Nanobody variants against a DUF1543 domain-containing protein

Target, a DUF1543 domain-containing protein from Alphaproteobacteria: MKLFAIYIGGEHAGANIEVHDIRFVVADSIAATHGPLVAQWWGKPGSLHIDCWSEIDRADGYEVSLRPEPFEGPERLYYVNLGGYDGLSFAEQHRNVFVVAPDLSSAKARAIKLAAGWKDAHRDDMYEAEQAFALDVAASNERLHIHLTPGLMTGDPAFTCRYTPIR

Starting nanobody: ELQLVESGGGLVQAGGSLTVSCAASGRITDDDTLGWSRQAPGKERELVAVIMPFDKARYADTVKGRFTISRDNAKNTLYLQMNSLKPEDTAMYYCAAERYAGGYKDYWGQGTQVTVSG

Structure prediction before any mutation:
Amino acid sequence: MKLFAIYIGGEHAGANIEVHDIRFVVADSIAATHGPLVAQWWGKPGSLHIDCWSEIDRADGYEVSLRPEPFEGPERLYYVNLGGYDGLSFAEQHRNVFVVAPDLSSAKARAIKLAAGWKDAHRDDMYEAEQAFALDVAASNERLHIHLTPGLMTGDPAFTCRYTPIR
Amino acid sequence: ELQLVESGGGLVQAGGSLTVSCAASGRITDDDTLGWSRQAPGKERELVAVIMPFDKARYADTVKGRFTISRDNAKNTLYLQMNSLKPEDTAMYYCAAERYAGGYKDYWGQGTQVTVSG
């Protein structure tokens, strides 16, 4: 069983342009995520596709694994969606950030601080946490728990961006 | 671009002590993950010690109780104090940092040799 982050898209009757969202699914393979994704899809039937996906096996200096026993550490893996404006694009800019923190408030603060400390010299860019949550819910649906082990210099997990229609 | 330079390696007798240092070319902060790894001849690089964000230090089982990782952010320097050294601690010791810059980016030093004899 693996934790997948999946950026999905498709049509919605009330929308002028495609709707997109990020989903988290525990499954044995990326192909095994298709059924759960279709069940979760709230848009036009038959329009669902995957744009990008990643197995979340590392984040924020930790190795990420799924185990049947509870994780005893105080740290949790959080997804944070940051929103902000660059002054250049006719759209709000969003960033998907995965952080490890002891609680939701700390996760939001860390994600905002990391984005603000980015090499962007534009000091007036303010990113806010528009949504944040622990990924433990996705694991608990499969009766599993996220385990976080400090790893040396793990970087980002590999990802695949390839348009993949789902029935 | 963050550059890391290790120093303080050398030859030491078993049971002895040694401190290795890592100078960073830029500011290091509590938001960075900082660590030491080592690579002995013919072996894969392995984790020795790491300071995680929120000031959590972790050690490999083989060095717990003998090694201490620390940092001085004012000097942009990371340290590894190694006590009760054993011949099996002989390795190239690498400093590493991970920081967020549009994603998590890893930076590695070129290493400093520690050789434990006797």

Numbering is sequential along each chain. The site includes the target's helical Arg110, Lys113 and Leu114, strand residue Tyr62, and loops around Asp60, Glu75, Trp118 and Pro150 to Asp156. All structures and binding effects here are computed, and would need testing by experiment.

The first mutant takes CDR3 Tyr104 to Ile, and predicted binding is much weaker. The tyrosine lies against target Asp60, Leu114, Gly155 and Asp156 and hydrogen-bonds to the Phe98 backbone. Isoleucine has neither ring nor hydroxyl, a likely cost, though the mutant cannot be placed reliably.

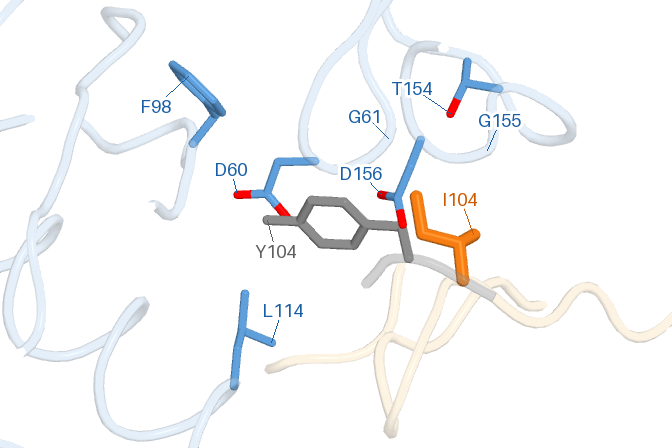
Tyr104 (gray) to Ile (orange), with target residues including Asp60, Phe98, Leu114 and Asp156 in blue. In every panel, a dashed line is a polar contact in that particular model; the text counts only contacts that most of the models share.

Gly102 to Ala, also in CDR3, is strongly disfavored by the calculation. Glycine only grazes target Trp118, and the mutant has no dependable binding geometry. The loop may need glycine's small size or backbone freedom.

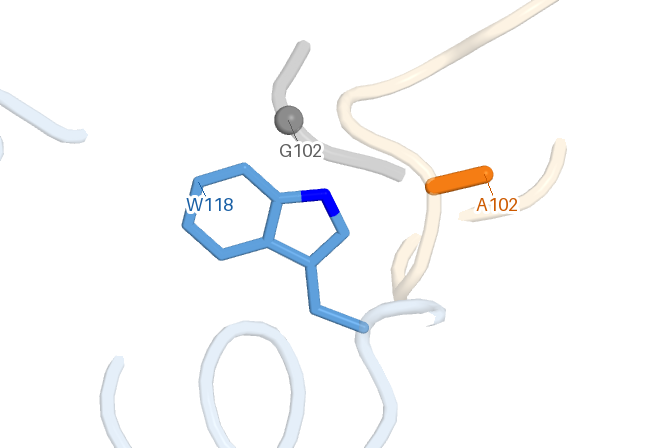
Gly102 to Ala beside target Trp118.

Combining CDR2 Arg58 to Met with CDR3 Ala96 to Ile, Ala101 to Ile and Tyr104 to Ile greatly lowers predicted affinity. Methionine cannot keep the arginine's salt bridge to target Glu75, and the isoleucines replacing alanine add bulk near target Met153 and Trp118. The new contacts are uncertain, but Tyr104 to Ile is already very costly alone.

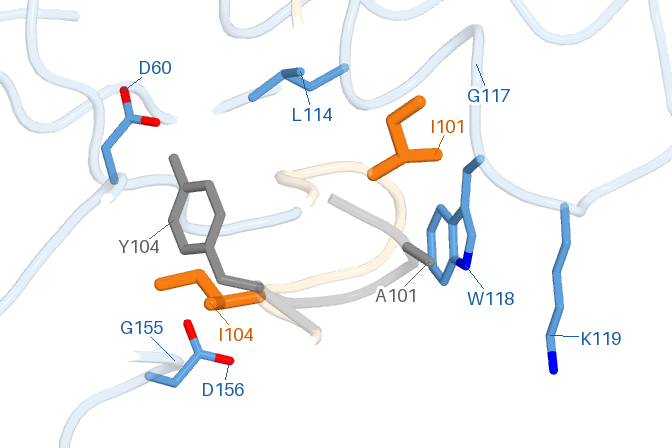
Tyr104 to Ile and Ala101 to Ile, with target Asp60, Leu114, Trp118 and Asp156.

With Gly102 to Phe, predicted binding is sharply reduced. A ring could in principle stack on target Trp118, but no trustworthy complex emerges. Small and large replacements both fare badly, suggesting that glycine itself matters.

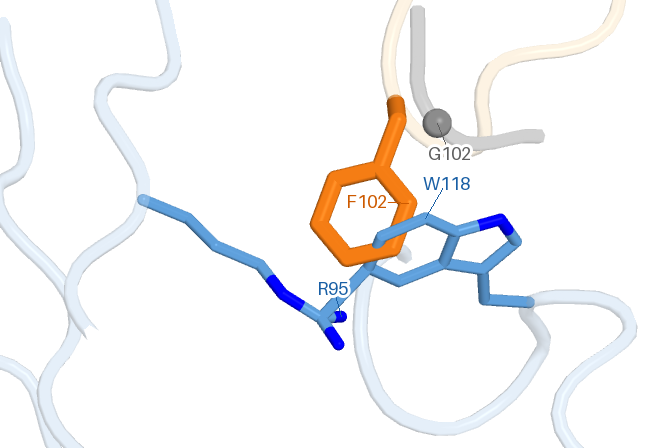
Gly102 to Phe, with target Arg95 and Trp118.

Pro53 to Tyr in CDR2 makes predicted binding far weaker. Proline rests on target Arg110 and may hold the loop in shape. The model is too uncertain to say where the tyrosine goes.

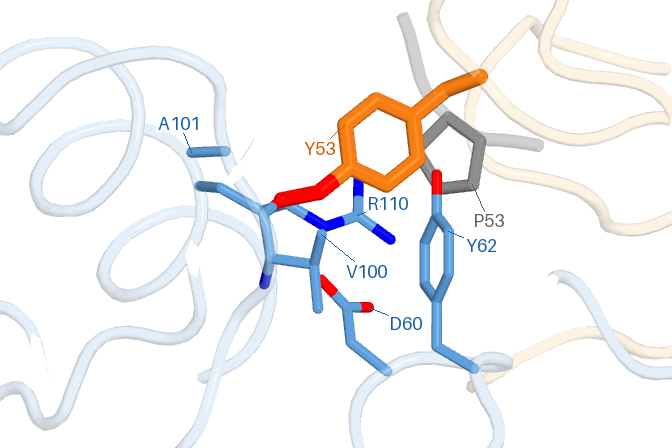
Pro53 to Tyr near target Tyr62, Val100 and Arg110.

Glu98 to Leu in CDR3 makes predicted binding far stronger. Glutamate hydrogen-bonds to the target backbone at Gly61, Thr154 and Gly155 and touches Met153. Leucine gives up those bonds and sits against Met153 and Thr154, while binder Val50 and Asp106 gain contact with target Gly151 and Thr154, respectively. Burying the charge probably costs more than its hydrogen bonds repay. This mutant becomes the baseline.

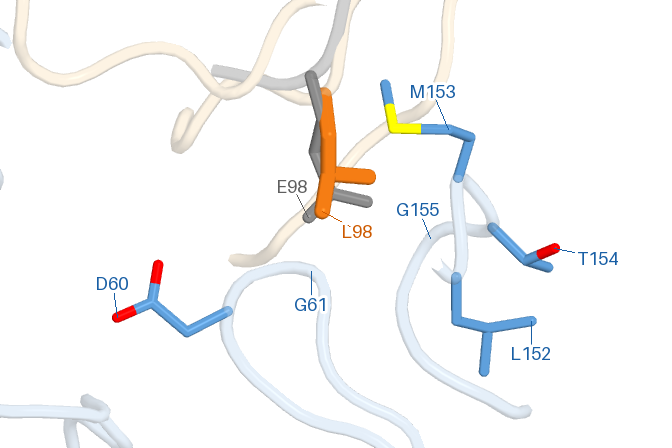
Glu98 to Leu, with target Gly61, Met153, Thr154 and Gly155.

The next mutant joins CDR2 Lys56 to Ile and Arg58 to Tyr with CDR3 Ala101 to Val and Asp106 to Ser, and predicted affinity is higher. Ile56 meets target Pro74 and Glu75, where lysine has no lasting partner. Tyr58 keeps the contact with target Pro150, and Val101 brushes target Gly117. Ser106 gives up a hydrogen bond to the target's Gly155 backbone, and a salt bridge from binder Asp31 to target Arg110 is among the other losses. The new nonpolar contact at position 56 may help, but the four effects are not separated. All four mutations enter the baseline.

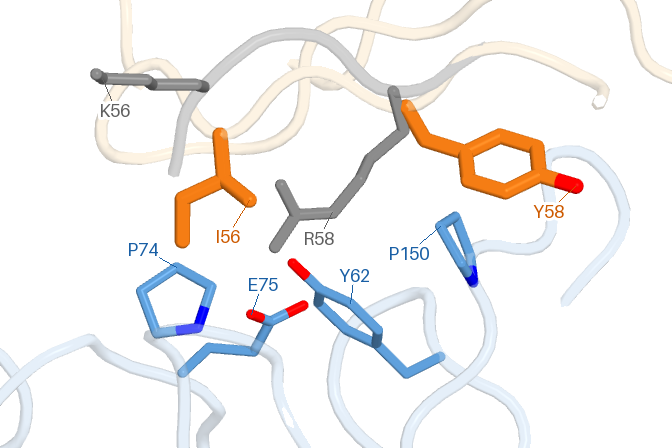
Lys56 to Ile and Arg58 to Tyr, with target Pro74, Glu75 and Pro150.

On this baseline, Pro53 to Tyr reduces predicted binding. Tyrosine keeps the contact with target Arg110 and adds a hydrogen bond to the Val100 backbone. However, binder Met52 loses target Gly61 and Pro150, and binder Phe54 loses target Ala101. The larger residue seems to unsettle its neighbors.

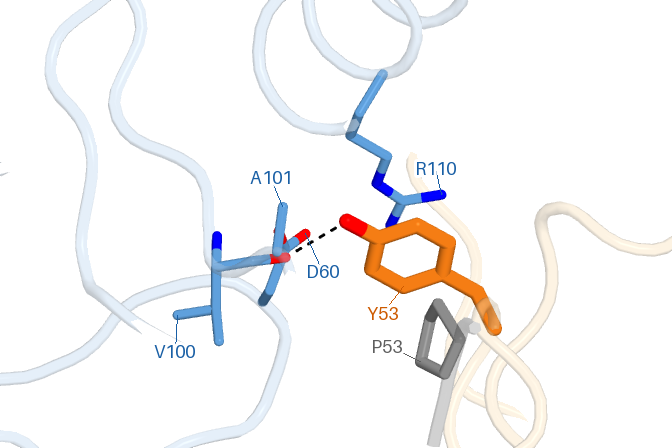
Pro53 to Tyr, with target Val100, Ala101 and Arg110.

Together, Met52 to His and Pro53 to Thr in CDR2 and Gly102 to Thr and Tyr104 to Lys in CDR3 are heavily disfavored by the calculation. His52 trades methionine's packing against target Gly61 and Pro150 for hydrogen bonds to Tyr62 and the Asp60 backbone, while Thr53 stays on target Arg110. Thr102 loses the backbone hydrogen bond that glycine now makes with target Gly117. Lys104 forms a salt bridge with target Asp156 but leaves Asp60. The new polar pairings apparently cannot make up for what is lost.

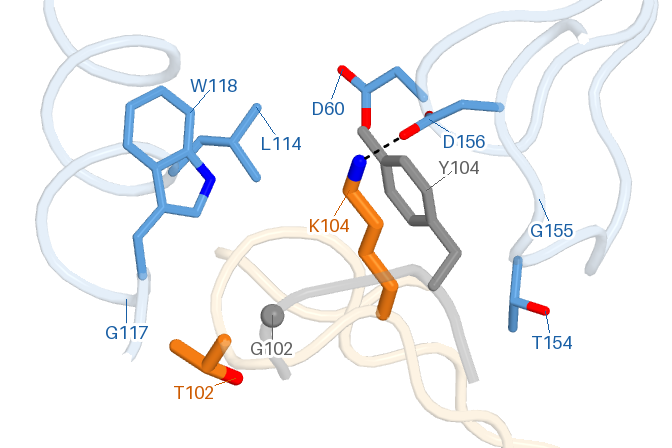
Tyr104 to Lys and Gly102 to Thr, with target Asp60, Gly117 and Asp156.

For Asp31 to Tyr in CDR1 with Tyr100 to Ser, Tyr104 to His and Ser106 to Phe in CDR3, predicted affinity is lower. His104 hydrogen-bonds to target Asp60 and Asp156, Phe106 covers target Leu152 and Met153, and CDR3 gains backbone bonds to the helix. Against that, Tyr31 loses the salt bridge to target Lys113, and Ser100 abandons target Leu114 and Trp118 for a hydrogen bond to Arg110. These losses may outweigh the gains.

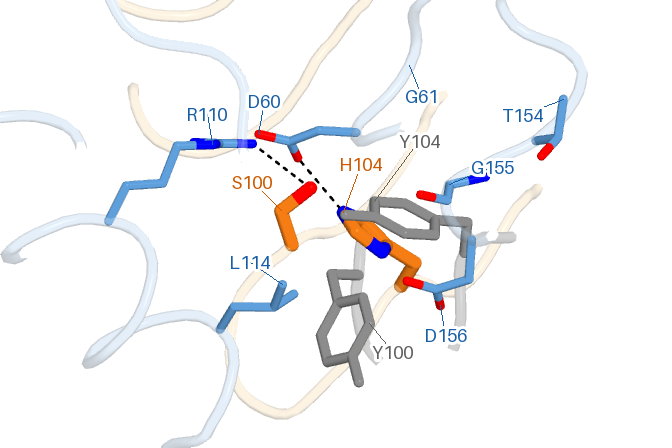
Tyr104 to His and Tyr100 to Ser, with target Asp60, Arg110, Leu114 and Asp156.

A mutant carrying CDR2 Asp55 to Gly and Ile56 to Arg with CDR3 Tyr100 to Leu and Ser106 to Asp has weaker predicted binding. Arg56 stays on target Pro74 and forms a salt bridge with Glu75. Leu100 lies along the target helix, without tyrosine's hold on Trp118. Neither Gly55 nor Asp106 engages the target consistently, and this mutant alone cannot assign the blame.

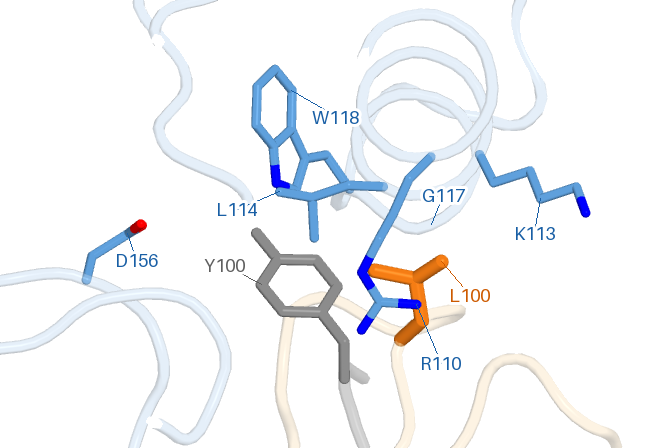
Tyr100 to Leu, with target Arg110, Lys113, Leu114 and Trp118.

Ile56 to Tyr lowers predicted affinity. Both side chains contact target Pro74 and Glu75, so the local contacts do not explain it. Farther away, binder Asp31 regains its salt bridge to target Arg110, while binder Tyr100 loses its packing and hydrogen bond with target Trp118, which may be the cost.

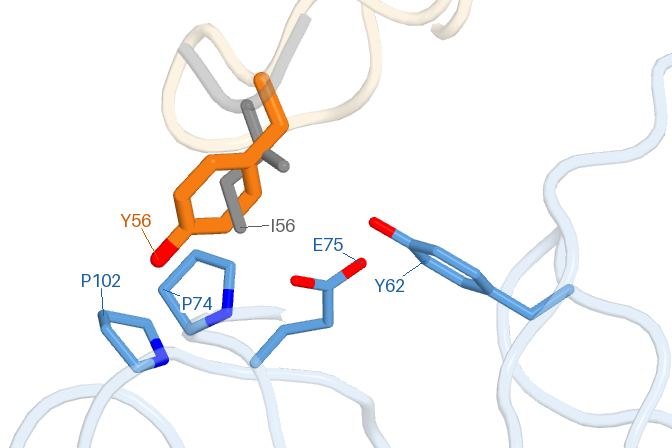
Ile56 to Tyr beside target Pro74 and Glu75.

Tyr58 to His leaves predicted binding essentially unchanged. Either ring rests on target Pro150, and histidine's added hydrogen bond to target Glu75 brings no clear benefit, perhaps because water competes for it. The baseline keeps tyrosine.

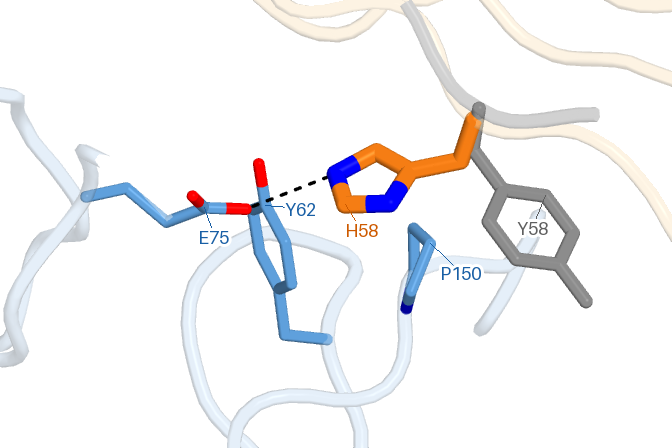
Tyr58 to His, with target Tyr62, Glu75 and Pro150.

Tyr100 to Leu on its own is disfavored by the calculation. Leucine keeps target Leu114 and adds Arg110 and Lys113, but drops the packing and hydrogen bond with Trp118. That partnership is also missing with serine here, which suggests it is worth more than extra contact along the helix.

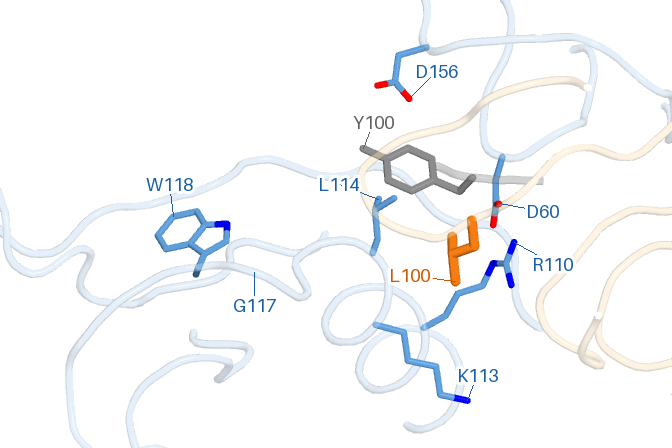
Tyr100 to Leu among target Arg110, Lys113, Leu114 and Trp118.

After Ile56 to Thr, predicted affinity is much lower. Threonine touches and hydrogen-bonds to target Glu75 but no longer reaches Pro74. Nonpolar contact with the proline ring appears to matter more than a polar link to the glutamate.

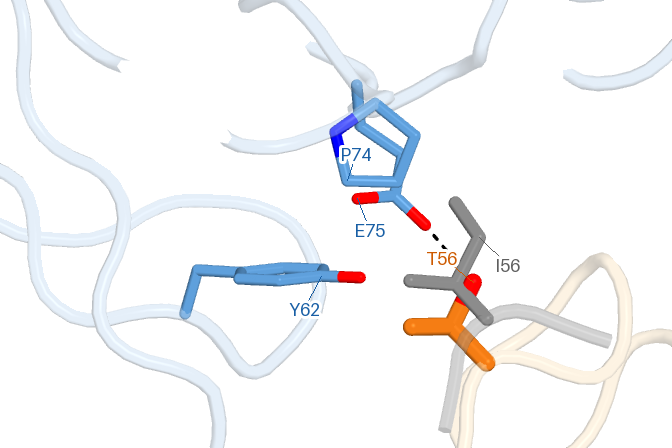
Ile56 to Thr, with target Tyr62, Pro74 and Glu75.

Thr33 to Ala in CDR1 improves predicted binding. Both residues only skim target Leu152, and the binder's framework Trp108 loses its contact with that leucine, so the contacts offer no explanation. Ala33 joins the baseline.

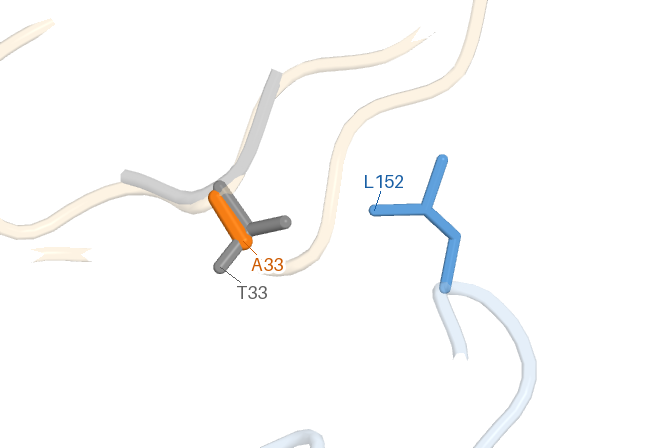
Thr33 to Ala beside target Leu152.

Met52 to Ile greatly weakens predicted binding. Methionine spans target Gly61, Tyr62 and Pro150, whereas isoleucine touches only Tyr62. Both are hydrophobic, so length and flexibility probably make the difference.

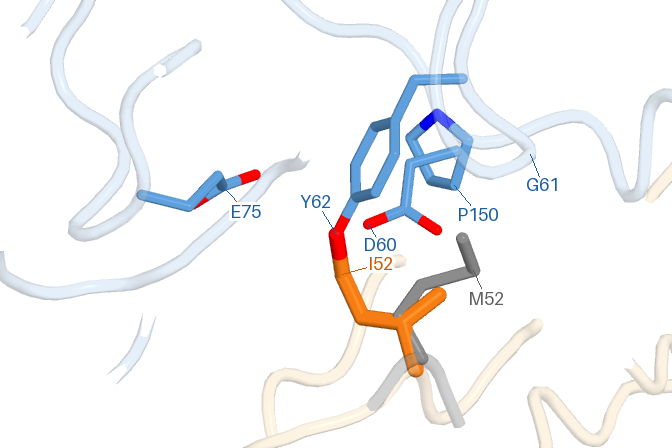
Met52 to Ile, with target Gly61, Tyr62 and Pro150.

The best design of the series carries Thr33 to Ala, Lys56 to Ile, Arg58 to Tyr, Glu98 to Leu, Ala101 to Val and Asp106 to Ser. Its interface is modelled with confidence, and its predicted binding is far stronger than that of the start.

Final nanobody: ELQLVESGGGLVQAGGSLTVSCAASGRITDDDALGWSRQAPGKERELVAVIMPFDIAYYADTVKGRFTISRDNAKNTLYLQMNSLKPEDTAMYYCAALRYVGGYKSYWGQGTQVTVSG

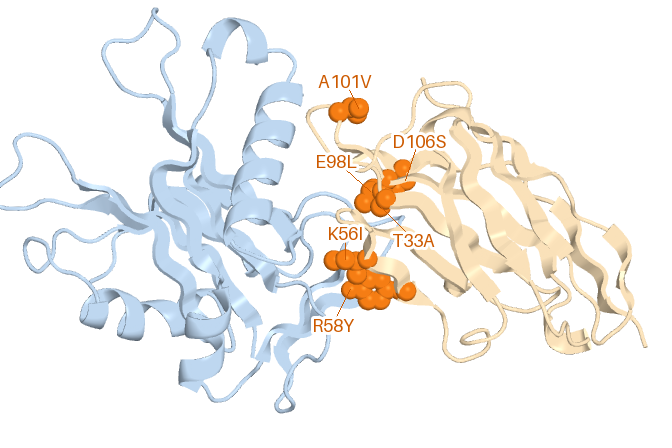
The whole final complex, with the target pale blue, the binder pale orange and side chains that differ from the start as orange spheres.

Against this target, the predictions favor well-fitted nonpolar side chains on the binder: leucine rather than glutamate at 98 beside the target's Leu152 loop, a long, flexible methionine at 52 across target Gly61, Tyr62 and Pro150, and isoleucine at 56 on target Pro74. They also favor tyrosines that both pack and hydrogen-bond, at 100 against target Trp118 and at 104 against target Asp60. The preferred design holds the target helix with Pro53 and Phe54 on Arg110 and a salt bridge from Asp31 to Lys113. Binder position 58 accepts tyrosine or histidine, and 33 does better with alanine than threonine. The calculations argue against replacing the binder's Gly102 or Pro53, which probably shape their loops, and against giving up close packing for an extra hydrogen bond or salt bridge.